# An antibody Fv against a MerR family regulator

The target is a MerR family transcriptional regulator from Hyphomicrobiales, possibly a single domain of it.

Target sequence: MPTYAERCFSVEEAASLAGLRRGNLDVIIHRLKDGAECLFAGKRGGRRWFSIKDITVLAVARELERSGMVLLTAVAAAFEHLQQPPDPDAILIVPVGTVSTRSGRIIADRDVARLLVEKSQTLIPIGAIAGRVTEACAEMYKNAA

Starting Fv, with VH and VL each numbered sequentially: VH: EVQLVESGGGLVQPGGSLRLSCAASGFYLILSEVSWVRQAPGKGLEWVSVINLFDNTQYADSVKGRFTISRHNSKNTLYLQMNSLRAEDTAVYYCARLNNGLNVWGQGTTVTVSS VL: DIVMTQSPSFLSASVGDRVTITCRASQGVSSDDLAWYQQKPGKAPKLLIYAADDLQSGVPSRFSGSGSGTEFTLTISSLQPEDFATYYCQQNDESTPITFGQGTKLEIK

Here is the predicted structure of the unmutated complex.
């Protein structure tokens, strides 16, 4: 089993595990240019490699983008909260529909019912997504042996 | 840890120029919205400029046309080029990350514009 | 530009007091765009409250924010010795320049 930050998945595997089309992942990498290695994939032997952390950031960013967030902003918000594995019950709360950087905050899923809902917010099950990504990565790693 | 460190302040004559630097660590400027905020001696906070993830910039009217915000993403460093300096530009200059408010601040660098 | 006006500009209070500082905007401001800062002499400002009522990580629970539209408040429920500082409100409406209130200096009575 690789560690959370160990980069051992190919770009094709990372796209599949994050639920992205390969072309969309290529666009993200291109947009980040000099920053791509710091955020996601580093090159090793002429290839880019991705960690469970990198793939989880991409998976959460995809969900944020589907909720209406601009892709680069979604990547920034996901990155802020996924430098360590989240708790399995973690929910990310993000304000709806702005271009300014608002990475939101984390609450436990048991606390959702107690929110004072005065504004539209996106709720992303960041803990559940991270769990699913980790499980899928473990299965793919095991089959490659 | 998340940190911002300003440098490049000093004494300069009216009409002169100065470039401030702000080095970021623990996070990446390519994924950040960052501002310069200044504070004249004994006065309140005054926003100066901002650059967002898309390199869109905004400036306070008091500095527009004289100051330029920029960043170098691979060096993880924010800059403020200050031209045509005036006595009223004398202040401590902070860089600050905007994310759920201005949530990370540097310690500031002092600019003094005086004959 | 949106002018942010704080009241009072100066406040004298004792440890244990409940303190309220008001920030009024010259036009409506989304609660998402309203923040409060604390600054001690010779130090950089510190974020206390964002989105009008969300407490920043590491800020004591005695601090709270409320308000909407043109009027926002910062409340300290039981003043502590370390709370004597200057407080600023700030708006960040994406269509206008960022502006700060003029500050409220909170001193020992």
């Amino acid at each position: 089993m690789p560690t959370y930050a160990e980069r051992c998945f190919s770009v094709e595997e990372a796209a599949s595990l994050a639920g992205l089309r390969r072309g969309n992942l290529d666009v993200i990498i291109h947009r980040l240019k000099d920053g791509a290695e710091c955020l996601f994939a580093g090159k090793r032997g002429g290839r880019r490699w991705f960690s469970i952390k990198d793939i989880t950031v991409l998976a959460v960013a995809r969900e944020l983008e589907r909720s209406g967030m601009v892709l680069l902003t979604a990547v920034a918000a996901a990155f802020e909260h996924l430098q360590q594995p989240p708790d399995p019950d973690a929910i990310l709360i993000v304000p709806v529909g702005t271009v300014s950087t608002r990475s939101g905050r984390i609450i436990a899923d048991r606390d959702v019912a107690r929110l004072l809902v005065e504004k539209s917010q996106t709720l992303i099950p960041i803990g559940a997504i991270a769990g699913r990504v980790t499980e899928a990565c473990a299965e793919m790693y095991k089959n490659a042996a | 840890e998340v940190q911002l460190v300003e440098s490049g302040g000093g004494l300069v004559q009216p009409g002169g120029s100065l470039r401030l630097s702000c080095a970021a660590s623990g996070f990446y400027l390519i994924l950040s919205e960052v501002s310069w905020v200044r504070q004249a001696p004994g006065k309140g906070l005054e926003w100066v400029s901002v650059i967002n993830l898309f390199d869109n910039t905004q400036y306070a009217d008091s500095v527009k046309g004289r100051f330029t915000i920029s960043r170098h993403n691979s060096k993880n460093t924010l800059y403020l080029q200050m031209n045509s300096l005036r006595a009223e530009d004398t202040a401590v200059y902070y860089c600050a990350r905007l994310n759920n408010g201005l949530n990370v601040w540097g310690q500031g660098t002092t600019v003094t514009v005086s004959s | 530009d949106i002018v942010m006006t704080q009241s009072p500009s100066f406040l004298s209070a004792s440890v244990g007091d409940r303190v309220t500082i008001t920030c009024r905007a010259s036009q409506g401001v989304s609660s998402d765009d309203l923040a409060w800062y604390q600054q001690k002499p010779g130090k950089a400002p510190k974020l206390l409250i964002y989105a009008a009522d969300d407490l920043q990580s590491g800020v004591p629970s005695r601090f709270s924010g409320s308000g909407s539209g043109t009027e926002f408040t910062l409340t300290i429920s039981s003043l502590q010795p370390e709370d004597f500082a200057t407080y600023y409100c700030q708006q960040n409406d994406e269509s206008t320049p960022i502006t700060f209130g003029q500050g409220t200096k909170l001193e020992i009575k």

Every structure and binding effect here comes from a prediction model, so each is presumably a reasonable guess, but none is a measurement.

## The VH loops

What happens when VH takes Y28K in CDR-H1 and N99T in CDR-H3?

Result: The variant is predicted to bind far more weakly, and the starting Fv remains the working design. VH Y28 originally rests against target C38, L39 and F79, while VH N99 hydrogen-bonds to target S103. The mutant cannot be placed reliably on the target, so its contacts offer no explanation.

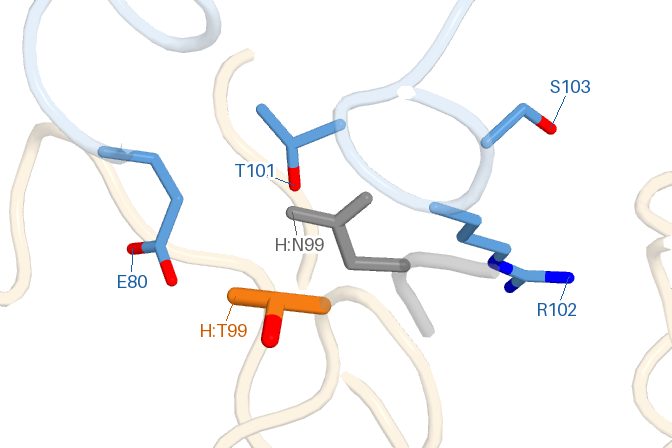
VH N99T near target E80, T101, R102 and S103, with the old side chain gray, the new one orange and target residues blue. Throughout, dashed lines are the polar contacts of just the one model drawn; a bond that most other predictions lack is treated as absent in the text.

How about VH F54E in CDR-H2, VH N99F, and VL N92F in CDR-L3?

Result: These mutations are predicted to improve binding, and all enter the working design. VH F99 trades the hydrogen bonds to target S103 for packing against E80, H81 and T101. VL position 92, previously just grazing target R102, now lies against it and hydrogen-bonds to it through the backbone. R102 also gains a salt bridge from VH E33, while VH E54 keeps the old contacts with target V70 and L72. Enclosing the arginine plausibly helps, though no mutation is tested alone.

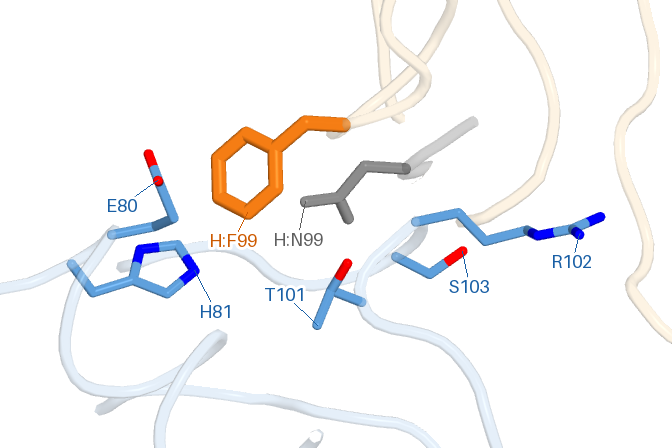
VH N99F beside target E80, H81, T101, R102 and S103.

Suppose we now make VH Y28N and F99P?

Result: We expect a much weaker binder and keep neither. The rings that met target C38 and F79, and E80, H81 and T101, are gone, and no dependable binding arrangement emerges. Lost packing could be responsible, as could proline's constraint on CDR-H3.

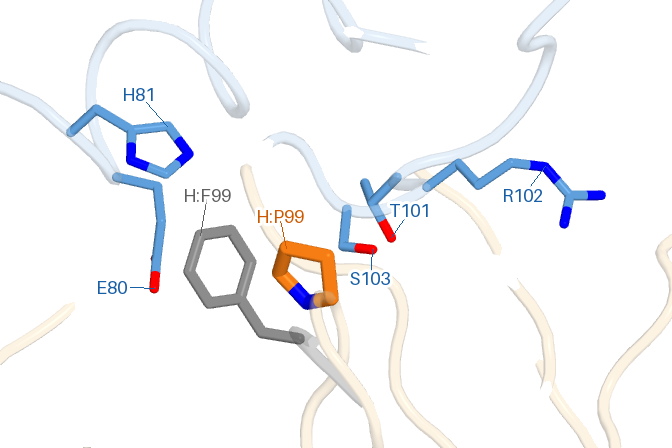
VH F99P with target E80, H81, T101, R102 and S103.

## Around the target's R102 loop

What follows from VL D33Y in CDR-L1 and VL D54Q in CDR-L2?

Result: The modelled interface improves, and the working design adopts both. VL D33 had a hydrogen bond to target S103 and a salt bridge to K119; the tyrosine instead packs against R102 and S103. VL Q54 gives up a salt bridge to target R105, and the VL D93 backbone gains a hydrogen bond to R102. An aromatic face suits arginine's flat, charged end, which may outweigh the lost ion pairs.

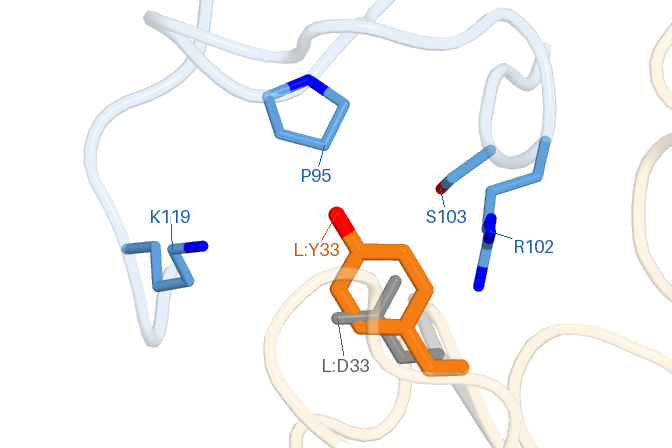
VL D33Y among target P95, R102, S103 and K119.

Where do VH L53F in CDR-H2 and VH R97A and G101R in CDR-H3 take us?

Result: Together they are predicted to impair binding severely, so they are dropped. VH F53 keeps target T101 but exchanges L72 for S100. VH A97 loses the salt bridge to target E80, and VH R101 reaches E80 and H81 without restoring it. VH L98 and N100 both lose hold of target R102, suggesting that CDR-H3 is unsettled.

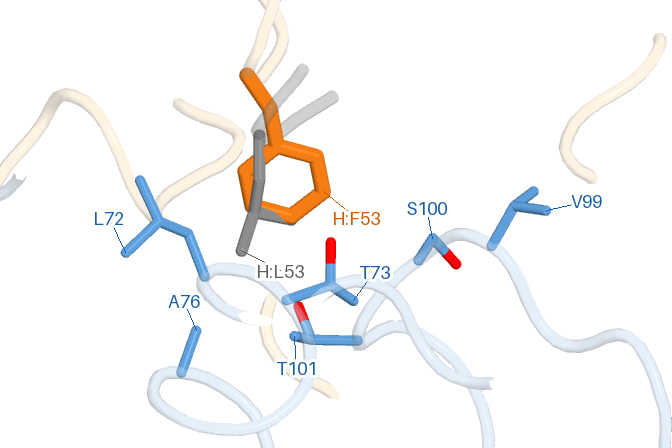
VH L53F with target L72, T73, A76, V99, S100 and T101.

What about VH L98G in CDR-H3 with VL E94Q in CDR-L3?

Result: The modelled interface deteriorates sharply, and the working design stands. Glycine has no side chain to replace the leucine's packing on target R102. VL Q94 still bonds to the target loop's backbone but loses the glutamate's hydrogen bonds to T98 and S100. Either loss could matter.

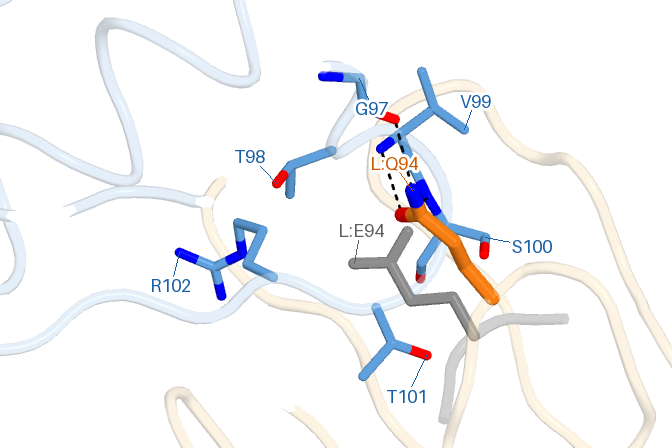
VL E94Q along target residues G97 to R102.

How does the Fv respond to VH Q58K in CDR-H2 and VL F92W?

Result: The pair is predicted to be very harmful and is discarded. VH position 58 loses its marginal contact with target R102. VL W92 retains its hold on R102 and adds S103, but VL Y33 slips off R102 and VL E94 loses its bond to target T98. The bigger ring may displace its neighbours, or the lysine may be unwelcome near an arginine.

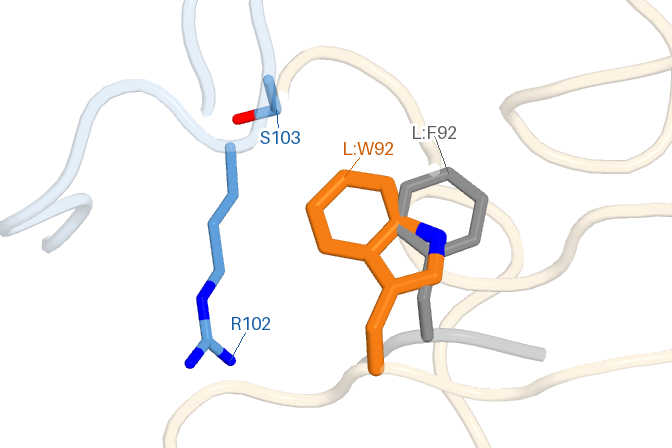
VL F92W next to target R102 and S103.

## CDR-H2 and the surrounding loops

What do VH Y28W and L53I do?

Result: They are predicted to be harmless but bring no clear gain, so neither is kept. VH W28 adds target E37 to C38 and F79. VH I53 adds target T73 and A76 to L72 and T101, and VH E54 gains a hydrogen bond to T73. More contact need not mean tighter predicted binding.

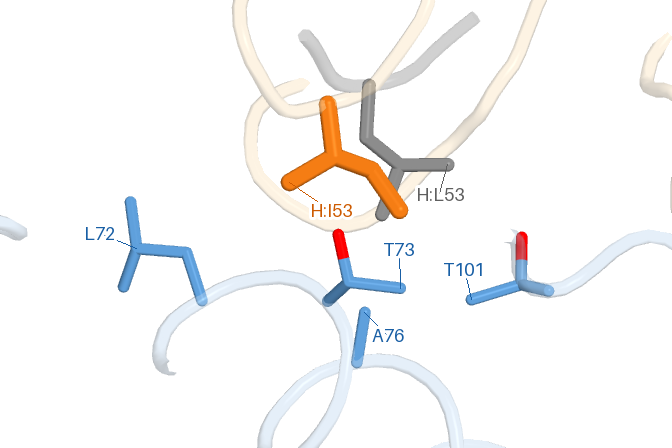
VH L53I with target L72, T73, A76 and T101.

And if VL F92W is paired with VH N52D in CDR-H2?

Result: Predicted binding is far weaker, leaving the working design unchanged. VH position 52 loses its faint contact with target V99. This time VL W92 leaves target R102 and only brushes S103, while VL Y33 loses both residues. Both W92 variants dislodge Y33 from R102, which points toward crowding, although each carries a second mutation.

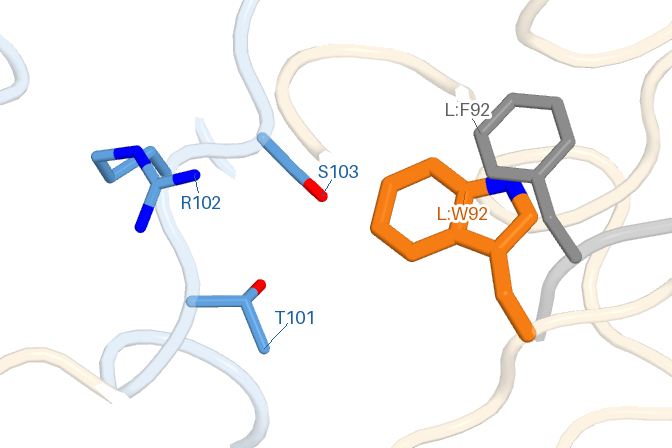
VL F92W near target T101, R102 and S103.

What comes of VH L53V together with VH N103D in CDR-H3?

Result: This variant is predicted to bind more tightly and becomes the working design. VH V53 keeps target L72 and trades T101 for A76, while VH E54 hydrogen-bonds to the backbone of target T73. A shorter side chain may seat better against this helix, but isoleucine made similar contacts without a gain. VH position 103 has no lasting target contact before or after, so any contribution it makes is unexplained.

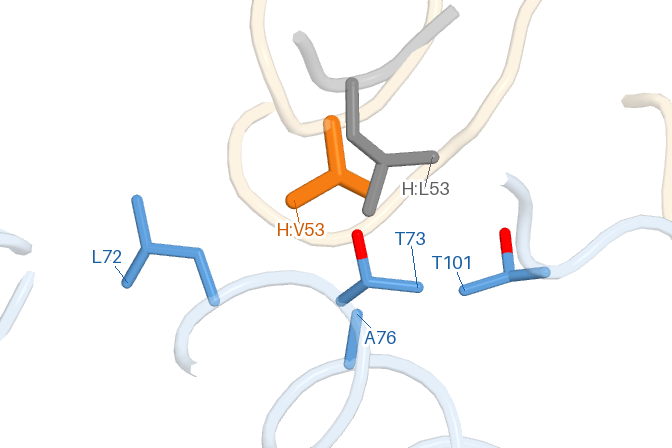
VH L53V beside target L72, T73, A76 and T101.

## CDR-H1, CDR-H3 and the VL loops

What is the effect of VH Y28N and F99L with VL D32G in CDR-L1?

Result: The combination is expected to be a far weaker binder and is set aside. VH N28 touches target L39 in place of C38 and F79, and VH L99 keeps target E80 but misses H81. VL G32 loses the hydrogen bond to target Q121, and VL Y33 comes off R102. With losses in both chains, no single cause stands out.

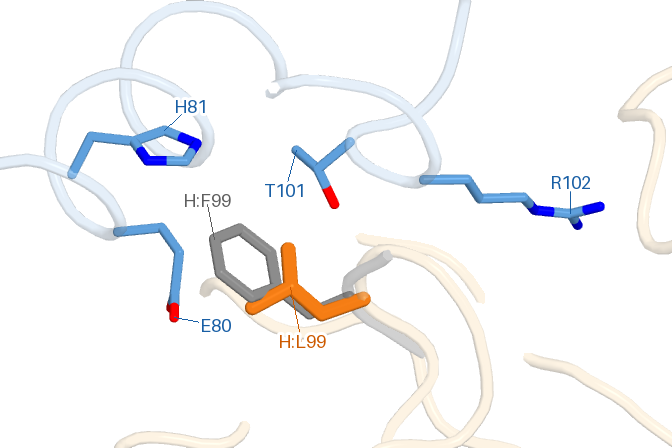
VH F99L with target E80, H81, T101 and R102.

How do the adjacent mutations VH F99D and N100Y fare?

Result: They are predicted to impair binding greatly, and neither is retained. VH F99 had packed against target E80 and H81, and VH N100 had bonded to the backbone of target R102 and G104. The new complex is too uncertain to interpret, though aspartate might repel E80 and tyrosine might crowd the loop.

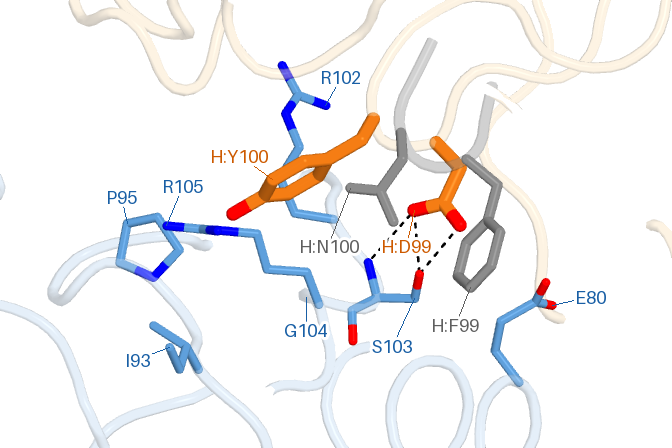
VH F99D and N100Y amid target E80, I93, P95 and R102 to R105.

What changes with VL S30T in CDR-L1 and VL D93G in CDR-L3?

Result: Predicted binding is about the same, and the working design stays as it is. VL position 30 swaps a hydrogen bond to target E118 for packing on K119. VL G93 preserves the bond to target R102, which comes from the backbone and so presumably needs no particular side chain.

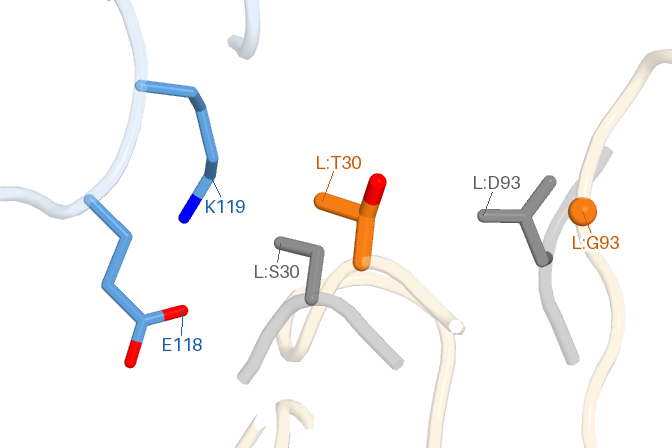
VL S30T and D93G with target E118 and K119.

What should we expect from VH L31I and E33I in CDR-H1, plus VL D32S?

Result: The modelled interface deteriorates markedly, and none is carried forward. VH I31 keeps target F79 but exchanges C38 and A76 for L39. VH I33 still touches target R102 but cannot form the salt bridge, perhaps leaving that charge poorly compensated. VL S32 loses its bond to target Q121, and VL E94 its bonds to T98 and S100.

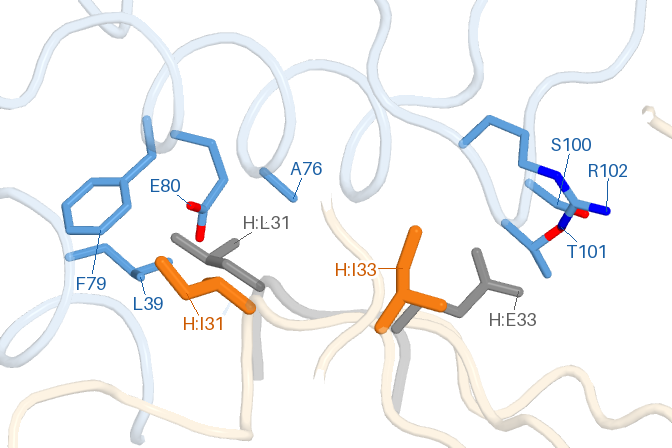
VH L31I and E33I with target L39, A76, F79, E80 and S100 to R102.

## What the target asks of a binder

The best design carries VH L53V, F54E, N99F and N103D and VL D33Y, D54Q and N92F. It is predicted to bind far more tightly than the starting Fv, with a confidently modelled interface.

Final sequence: VH: EVQLVESGGGLVQPGGSLRLSCAASGFYLILSEVSWVRQAPGKGLEWVSVINVEDNTQYADSVKGRFTISRHNSKNTLYLQMNSLRAEDTAVYYCARLFNGLDVWGQGTTVTVSS VL: DIVMTQSPSFLSASVGDRVTITCRASQGVSSDYLAWYQQKPGKAPKLLIYAADQLQSGVPSRFSGSGSGTEFTLTISSLQPEDFATYYCQQFDESTPITFGQGTKLEIK

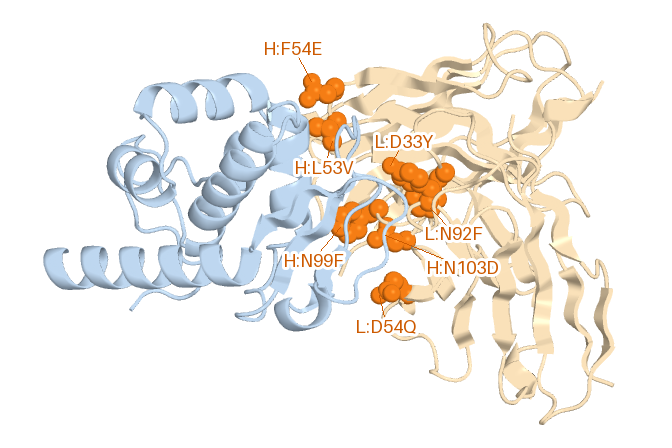
The whole final complex, with the target pale blue, the binder pale orange and side chains that differ from the start as orange spheres.

Since mutations always come in groups, the preferences at individual positions are inferences. The predictions favor surrounding target R102 with aromatic rings at VL 33 and 92, leucine at VH 98 and an acid at VH 33. Hydrogen bonds from VH N100 and VL E94 hold the rest of that loop, while VL S30, S31 and D32 offer polar partners to target E118 and Q121.

On the target's helices, the predictions favor an aromatic at VH 28 and leucine at VH 31 against C38 and F79, and a compact aliphatic residue at VH 53 against L72 and A76. VH E54 supplies hydrogen bonds to target T73, VH F99 covers target E80 and H81, and VH R97 balances the charge of E80.

The predictions argue against combinations that put larger rings at VH 53 or VL 92, remove the aromatics at VH 28 and 99, or strip away the binder's salt bridges to target E80 and R102.